Substitutions in a minibinder against ribosomal protein uL10

The target was large ribosomal subunit protein uL10 from Thermotogales.

Target sequence: MLTRKQKELLVEELSAIFEKSSLILFSDYKGLNVEQITKLRRKLREKLANGARYRVIKNSVAYLALKKAGYSVDEIEEVFSGPLAILYVEEGDPIEAIKIIYDFSKETKGLPSFKGLYLDGRFFDAEEVENLSKLPSKEQLLAMVVSGVQGPIRGFVNVLSGTLKSLLYALNAIKDKKSE

Starting binder sequence: SMEEEYAFLVMLSQYVVREVKEVLGEDAAKEVERKFNKALEKFRNEGESYEEALRDFDKIIADAKRKADEELRRLQ

All structures and binding effects here are model predictions, and experiments might show something different.

The first variant combined E3H in the binder's first helix with L40F in its second. Glu3 sat near the like charge of target Glu128, and Leu40 only grazed target Arg122. With the pair, predicted binding came out weaker than for the starting design, which remained the working design. His3 hydrogen-bonded to Glu128 and lay against it and target Asn131, while Phe40 rested on Arg122. Both changes looked favorable locally, so the contacts did not explain the decline.

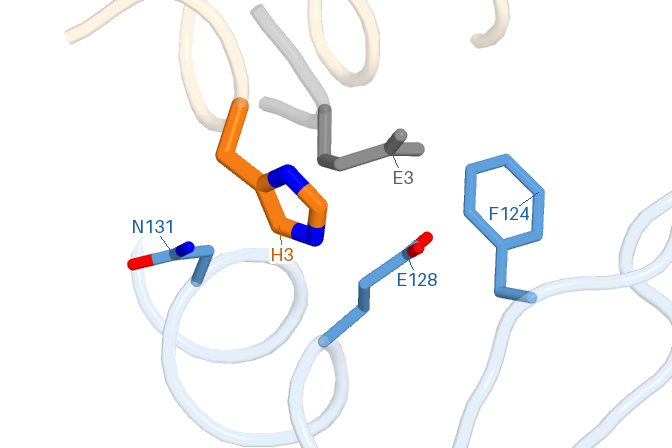
E3H beside target Phe124, Glu128 and Asn131, with the old side chain in gray, the new one in orange and target residues in blue. The close-ups each come from a single predicted structure, whose polar contacts are dashed; a bond that most other predictions lack is treated as absent in the text.

E5P and A7T both fell in the first helix, where Glu5 formed a salt bridge with target Arg154 and Ala7 sat against target Phe124. With these in place, the binder was predicted to bind much worse, and they were dropped. The variant could not be placed on the target with confidence. Proline removes the charge and can strain a helix, and branched threonine suits a helix less well than alanine, so either could have contributed.

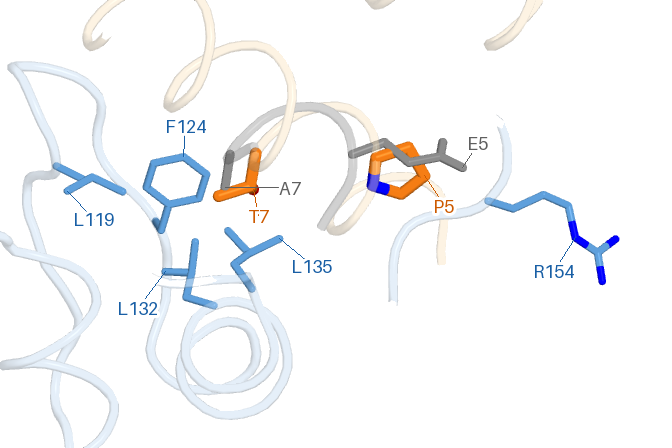
A7T and E5P with target Leu119, Phe124, Leu132, Leu135 and Arg154.

E4F replaced a first-helix glutamate that lay against target Asn131. Its effect was a large rise in predicted affinity, and the variant became the working design. Phe4 kept the Asn131 contact and also reached target Lys134, Leu135 and Ile153. The ring probably covered a nonpolar patch, formed by the leucine, the isoleucine and the hydrocarbon stem of the lysine, that a charged glutamate suited poorly.

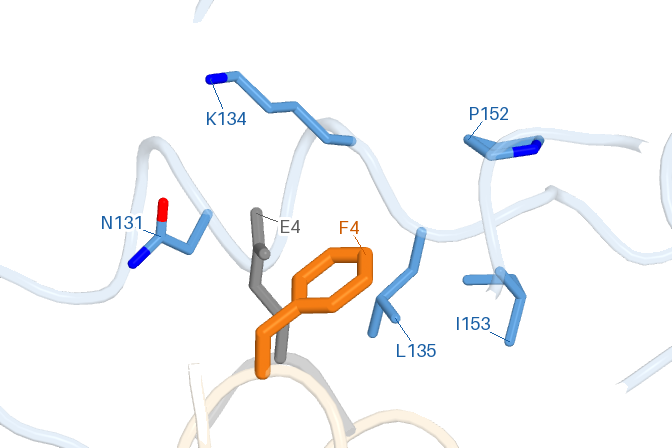
E4F among target Asn131, Lys134, Leu135, Pro152 and Ile153.

Y15M was paired with E51A. Tyr15, in the first helix, lay against target Lys138, Leu141 and Leu168, while Glu51, in the third, made a salt bridge with target Arg154. Introducing both brought a decline in predicted binding, and neither was kept. Met15 held on to Lys138 and Leu141 but traded Leu168 for Leu164, and Ala51 had no lasting contact with the target. The missing salt bridge or the missing ring could have been responsible.

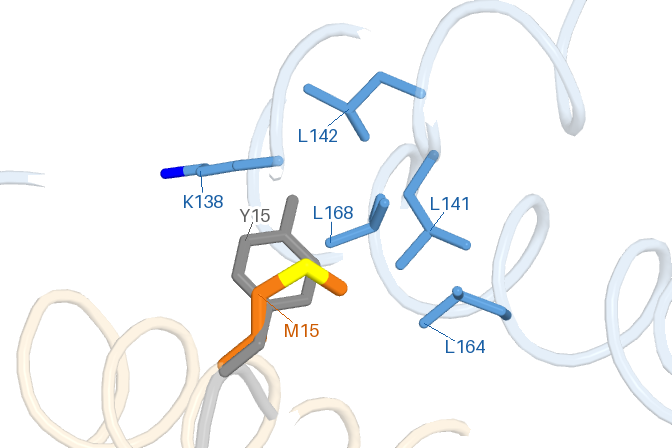
Y15M near target Lys138, Leu141, Leu142, Leu164 and Leu168.

F4D and D58E came next. Phe4 covered the patch around target Leu135 and Ile153, and Asp58, in the third helix, touched target Leu160 and Thr163 and hydrogen-bonded to the threonine. With both substitutions, computed binding came out far weaker than for the working design, which stood. Glu58 reproduced the aspartate's contacts, but Asp4 made only a hydrogen bond to target Asn131. The first helix also shifted its contacts: binder Tyr6 and Ala7 left target Phe124 and Glu3 left Glu128, while Val10 reached Phe124 and Met11 reached Leu135. Loss of the Phe4 ring was the likelier cause, given its earlier effect alone.

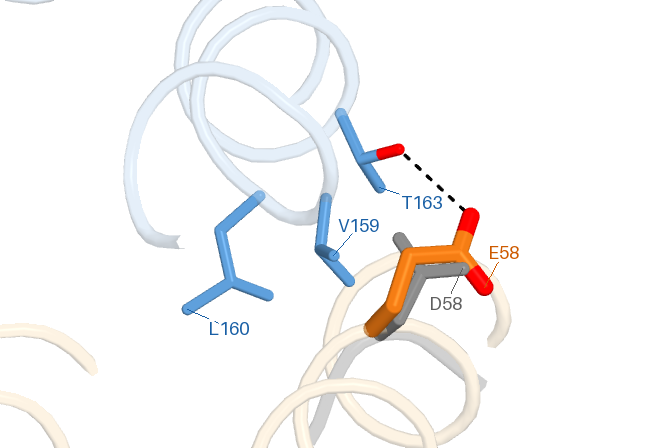
D58E beside target Val159, Leu160 and Thr163.

Y6E changed a first-helix tyrosine that hydrogen-bonded to target Arg122 and lay against both that residue and Phe124. With glutamate there, the binder was expected to bind worse, and Tyr6 was retained. Glu6 found no stable partner on the target, despite the arginine nearby, and binder Arg44 now sat close to the like charge of Arg122. This strand of the target seemed to favor a broad ring with a polar tip over a simple opposite charge.

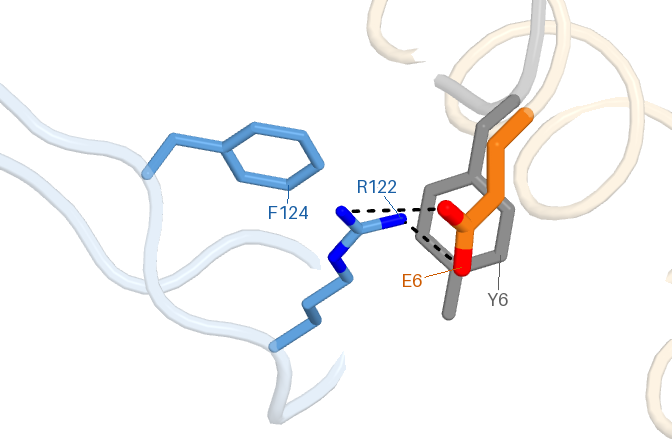
Y6E with target Arg122 and Phe124.

A62N and A68M enlarged two alanines in the third helix. Ala62 just brushed target Thr163, and Ala68 was in light contact with target Leu167, Ala170, Leu171 and Ile174. Together they lowered predicted affinity sharply and were discarded. Both new side chains pressed more fully on those same residues, and binder Glu22 gained a salt bridge with target Lys175. However, binder Leu24 lost Leu171 and Ala64 lost Leu167. The added bulk may have propped the binder away from the target's long helix, disturbing the fit around it.

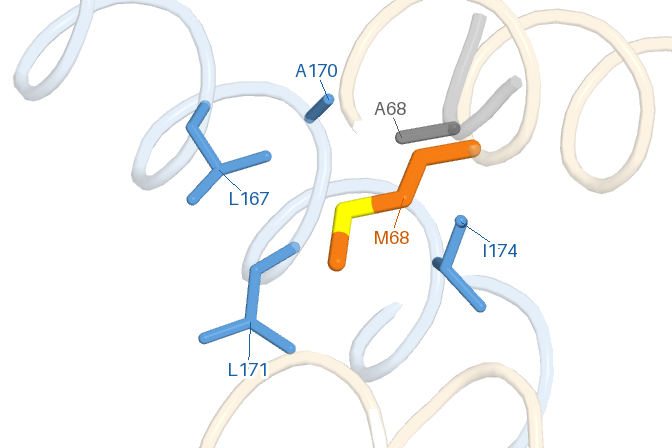
A68M against target Leu167, Ala170, Leu171 and Ile174.

Y15Q returned to the tyrosine that rested on target Lys138, Leu141 and Leu168. Introducing it produced a steep decline in modelled binding, so Tyr15 stayed. Gln15 only skimmed Lys138 and reached neither leucine. The site apparently needed substantial nonpolar surface. That would also fit the milder decline of the earlier methionine variant, which still reached leucines here, although it carried another substitution.

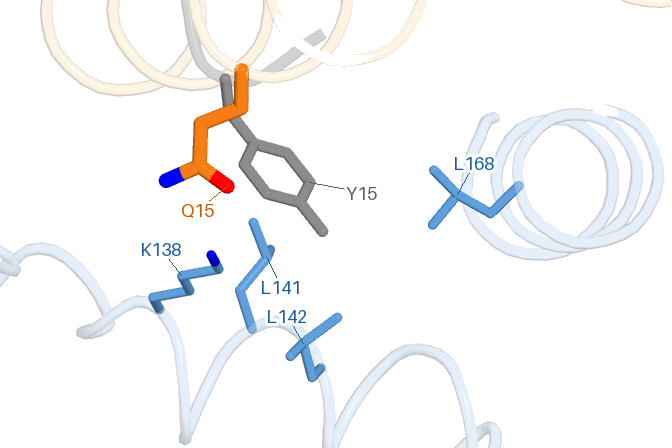
Y15Q near target Lys138, Leu141, Leu142 and Leu168.

E3G removed the side chain of Glu3, which lay against target Glu128. With this substitution, predicted binding came out about equal to that of the working design, and it was not adopted. Gly3 made only faint contact with Glu128. The glutamate probably contributed little, or relief from charge repulsion was offset by glycine's poor helix preference.

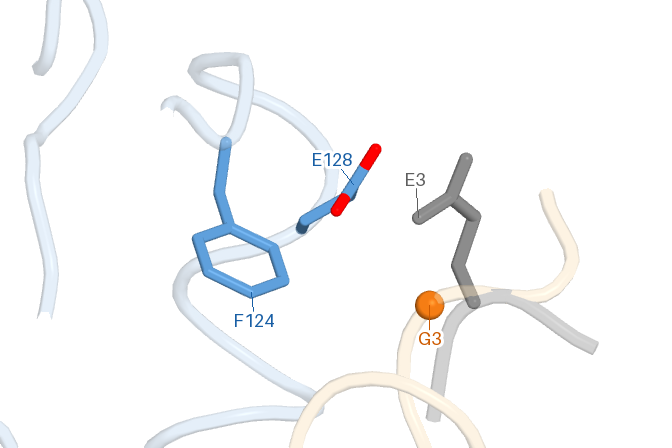
E3G beside target Phe124 and Glu128.

V20L was combined with D58K. Val20, in the first helix, scarcely reached target Leu171, while Asp58 touched target Leu160 and hydrogen-bonded to Thr163. With both in place, the binder was predicted to bind better, and this became the working design. Leu20 settled against Leu171, whereas Lys58 still touched Thr163 but gave up the hydrogen bond and Leu160. The longer leucine may have closed a nonpolar gap, and lysine favors helices more than aspartate does, but their contributions were not separated. The hydrogen bond at position 58 appeared dispensable.

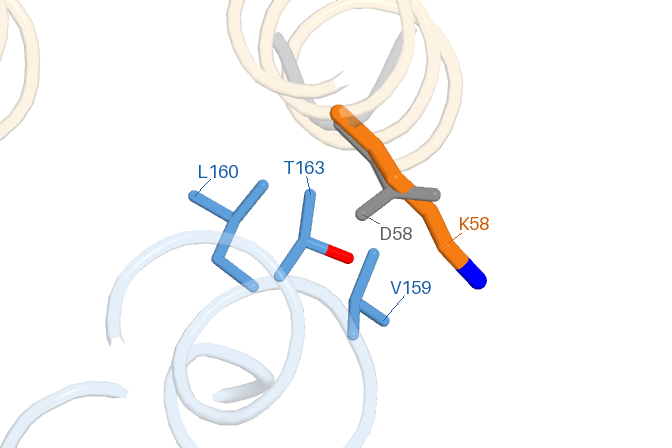
D58K with target Val159, Leu160 and Thr163.

L72P altered a leucine late in the third helix that lay against target Ala173 and Ile174. It cut predicted affinity heavily and was not kept. No reliable bound arrangement emerged. Proline lacks the backbone amide hydrogen that a helix needs, so it probably distorted this segment as well as removing the leucine's nonpolar contact.

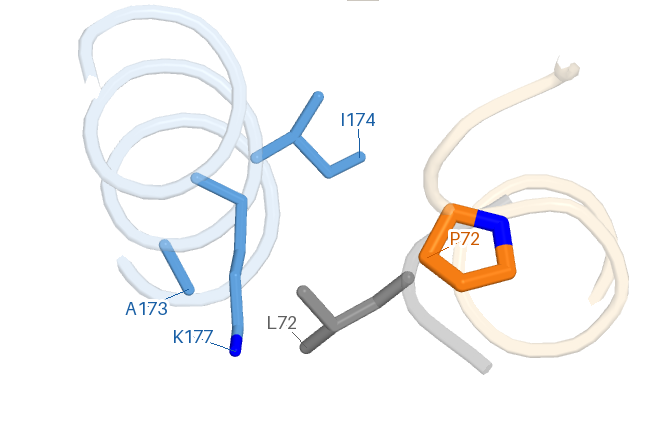
L72P overlaid on the earlier design's pose, with target Ala173, Ile174 and Lys177.

F8I changed a first-helix phenylalanine nestled among target Leu135, Pro136, Leu141, Ile153 and Phe156. Introducing isoleucine gave a large drop in predicted binding, and Phe8 was retained. The variant's position on the target was uncertain, leaving no contacts to interpret. Hydrophobicity alone seemed insufficient, since a shorter, branched side chain probably could not fill the space occupied by the flat ring.

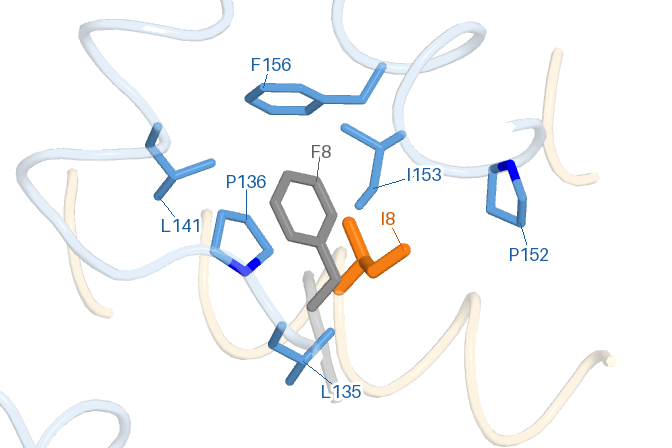
F8I among target Leu135, Pro136, Leu141, Pro152, Ile153 and Phe156.

E3Y and E71D lay at opposite ends of the binder chain. Glu3 touched the like-charged target Glu128, and Glu71, in the third helix, rested on target Ile174. With the two, computed binding came out weaker than for the working design, which was unchanged. Tyr3 still lay on Glu128, but the shorter Asp71 hardly reached Ile174. Binder Tyr6 lost target Phe124 and Val23 lost Lys175, while Met11 gained Leu135 and Leu75 gained Ile174. Shortening residue 71 may have mattered, though the ring at position 3 could not be ruled out. None of the variants that removed the Glu3 charge had improved the prediction.

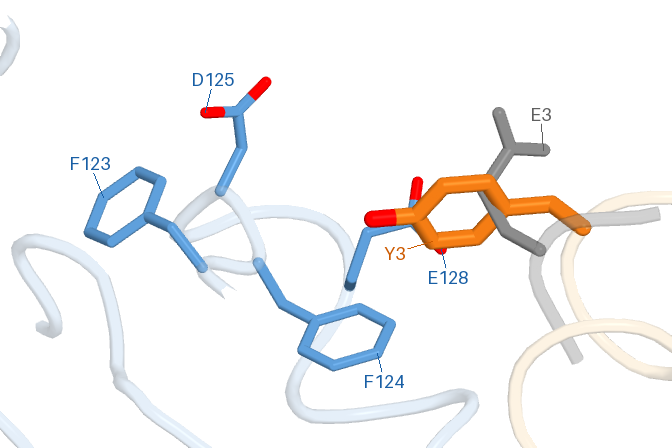
E3Y near target Phe123, Phe124, Asp125 and Glu128.

F4E and L75M were tried together. Phe4 contacted target Asn131, Lys134, Leu135 and Ile153, and Leu75, at the end of the third helix, lay against target Lys177 and Lys178. With these in place, the binder was expected to bind far worse, and both were dropped. The prediction gave no trustworthy placement. Restoring glutamate presumably undid the benefit of Phe4, but the starting design had bound in the model with Glu4, so Met75 may also have played a part.

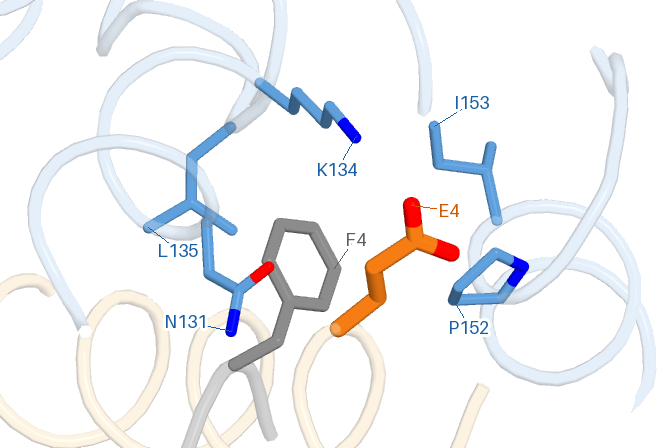
F4E with target Asn131, Lys134, Leu135, Pro152 and Ile153.

S1D changed the binder's first residue, which had no consistent target contact, and V10A trimmed a first-helix valine resting on target Arg122. The combination lowered predicted affinity and was set aside. Asp1 gained a hydrogen bond to target Asn131, and Ala10 still touched Arg122. Alanine may have covered the arginine less fully, but the contacts offered no clear explanation.

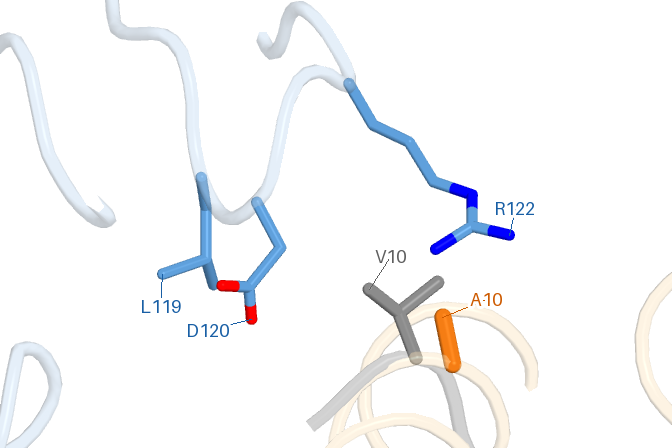
V10A beside target Leu119, Asp120 and Arg122.

Q14F was paired with E41D. Gln14, in the first helix, lay against target Asp120, and Glu41, in the second, had no persistent partner on the target. Introducing both gave an improvement in predicted binding, and the variant became the working design. Phe14 kept Asp120 and extended to target Ser22 and Pro94, while Asp41 formed a salt bridge with target Arg122. Nearby, binder Val10 gained Leu119, Met11 gained Leu135 and Tyr15 hydrogen-bonded to Asp93, although Phe8 lost Pro136 and Tyr15 lost Leu168. Aromatic rings pack well on proline, and the new charge pair was also a plausible benefit, so the gain could not be assigned to either substitution.

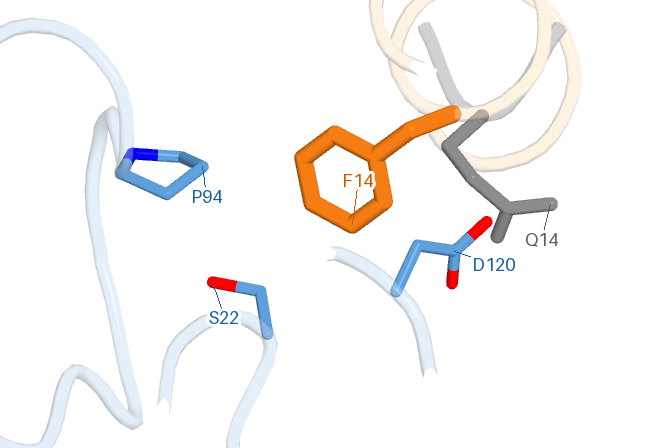
Q14F with target Ser22, Pro94 and Asp120.

F4W and M11Q both lay in the first helix. Phe4 covered target Asn131, Lys134, Leu135 and Ile153, and Met11 sat against target Ile95, Leu135 and Pro136. With this pair, predicted binding came out much weaker than for the working design, and neither was kept. Trp4 lost Lys134. Gln11 kept Ile95 and hydrogen-bonded to the backbone of Pro136, but left Leu135. Binder Val10, Phe14 and Tyr15 also lost their packing on target Leu119, Pro94 and Asp93, respectively, while Lys58 gained Val159. An oversized ring, or a polar amide in a nonpolar site, may have unseated the helix.

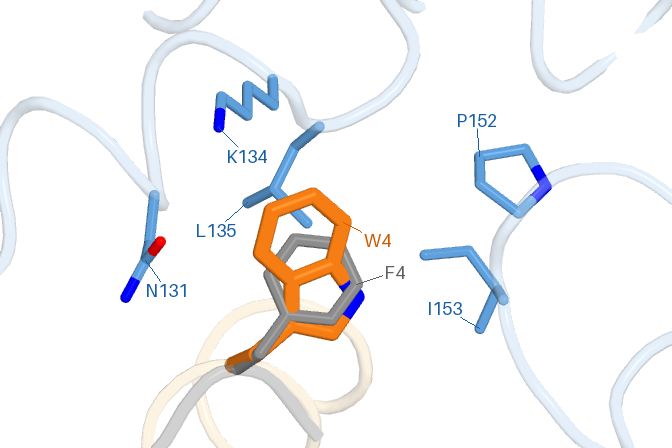
F4W among target Asn131, Lys134, Leu135, Pro152 and Ile153.

The best design overall carried E4F, Q14F, V20L, E41D and D58K. It was predicted to bind far better than the starting design, and its interface was modelled with confidence.

Final binder sequence: SMEFEYAFLVMLSFYVVRELKEVLGEDAAKEVERKFNKALDKFRNEGESYEEALRDFKKIIADAKRKADEELRRLQ

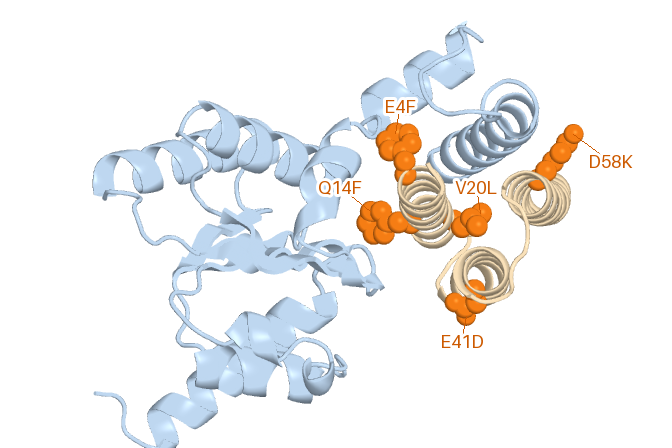
The whole final complex, with the target in pale blue, the binder in pale orange and side chains that differ from the start as orange spheres.

For this target, the predictions favored a first helix rich in aromatic side chains. Single substitutions gave the clearest support for binder Phe4 and Phe8 on the nonpolar surface around target Leu135 and Ile153, Tyr6 on target Arg122 and Phe124, and Tyr15 beside target Lys138 and Leu141. Paired substitutions gave less direct support for Phe14 near target Pro94, nonpolar Met11 near Ile95, Leu20 against Leu171 and an aspartate at 41 facing Arg122. In the final model, binder Glu5 and Glu51 paired with target Arg154, and Leu54, Phe57, Ile61, Ala64 and Leu72 lined the target's long helix, though most of these were never varied.

The predictions disfavored prolines in the binder's helices, acidic or smaller polar replacements for its interface rings, isoleucine at position 8, and enlarging Ala62 and Ala68 together. Removing the like charge at position 3 brought no predicted gain, and new hydrogen bonds did not rescue variants that gave up nonpolar packing.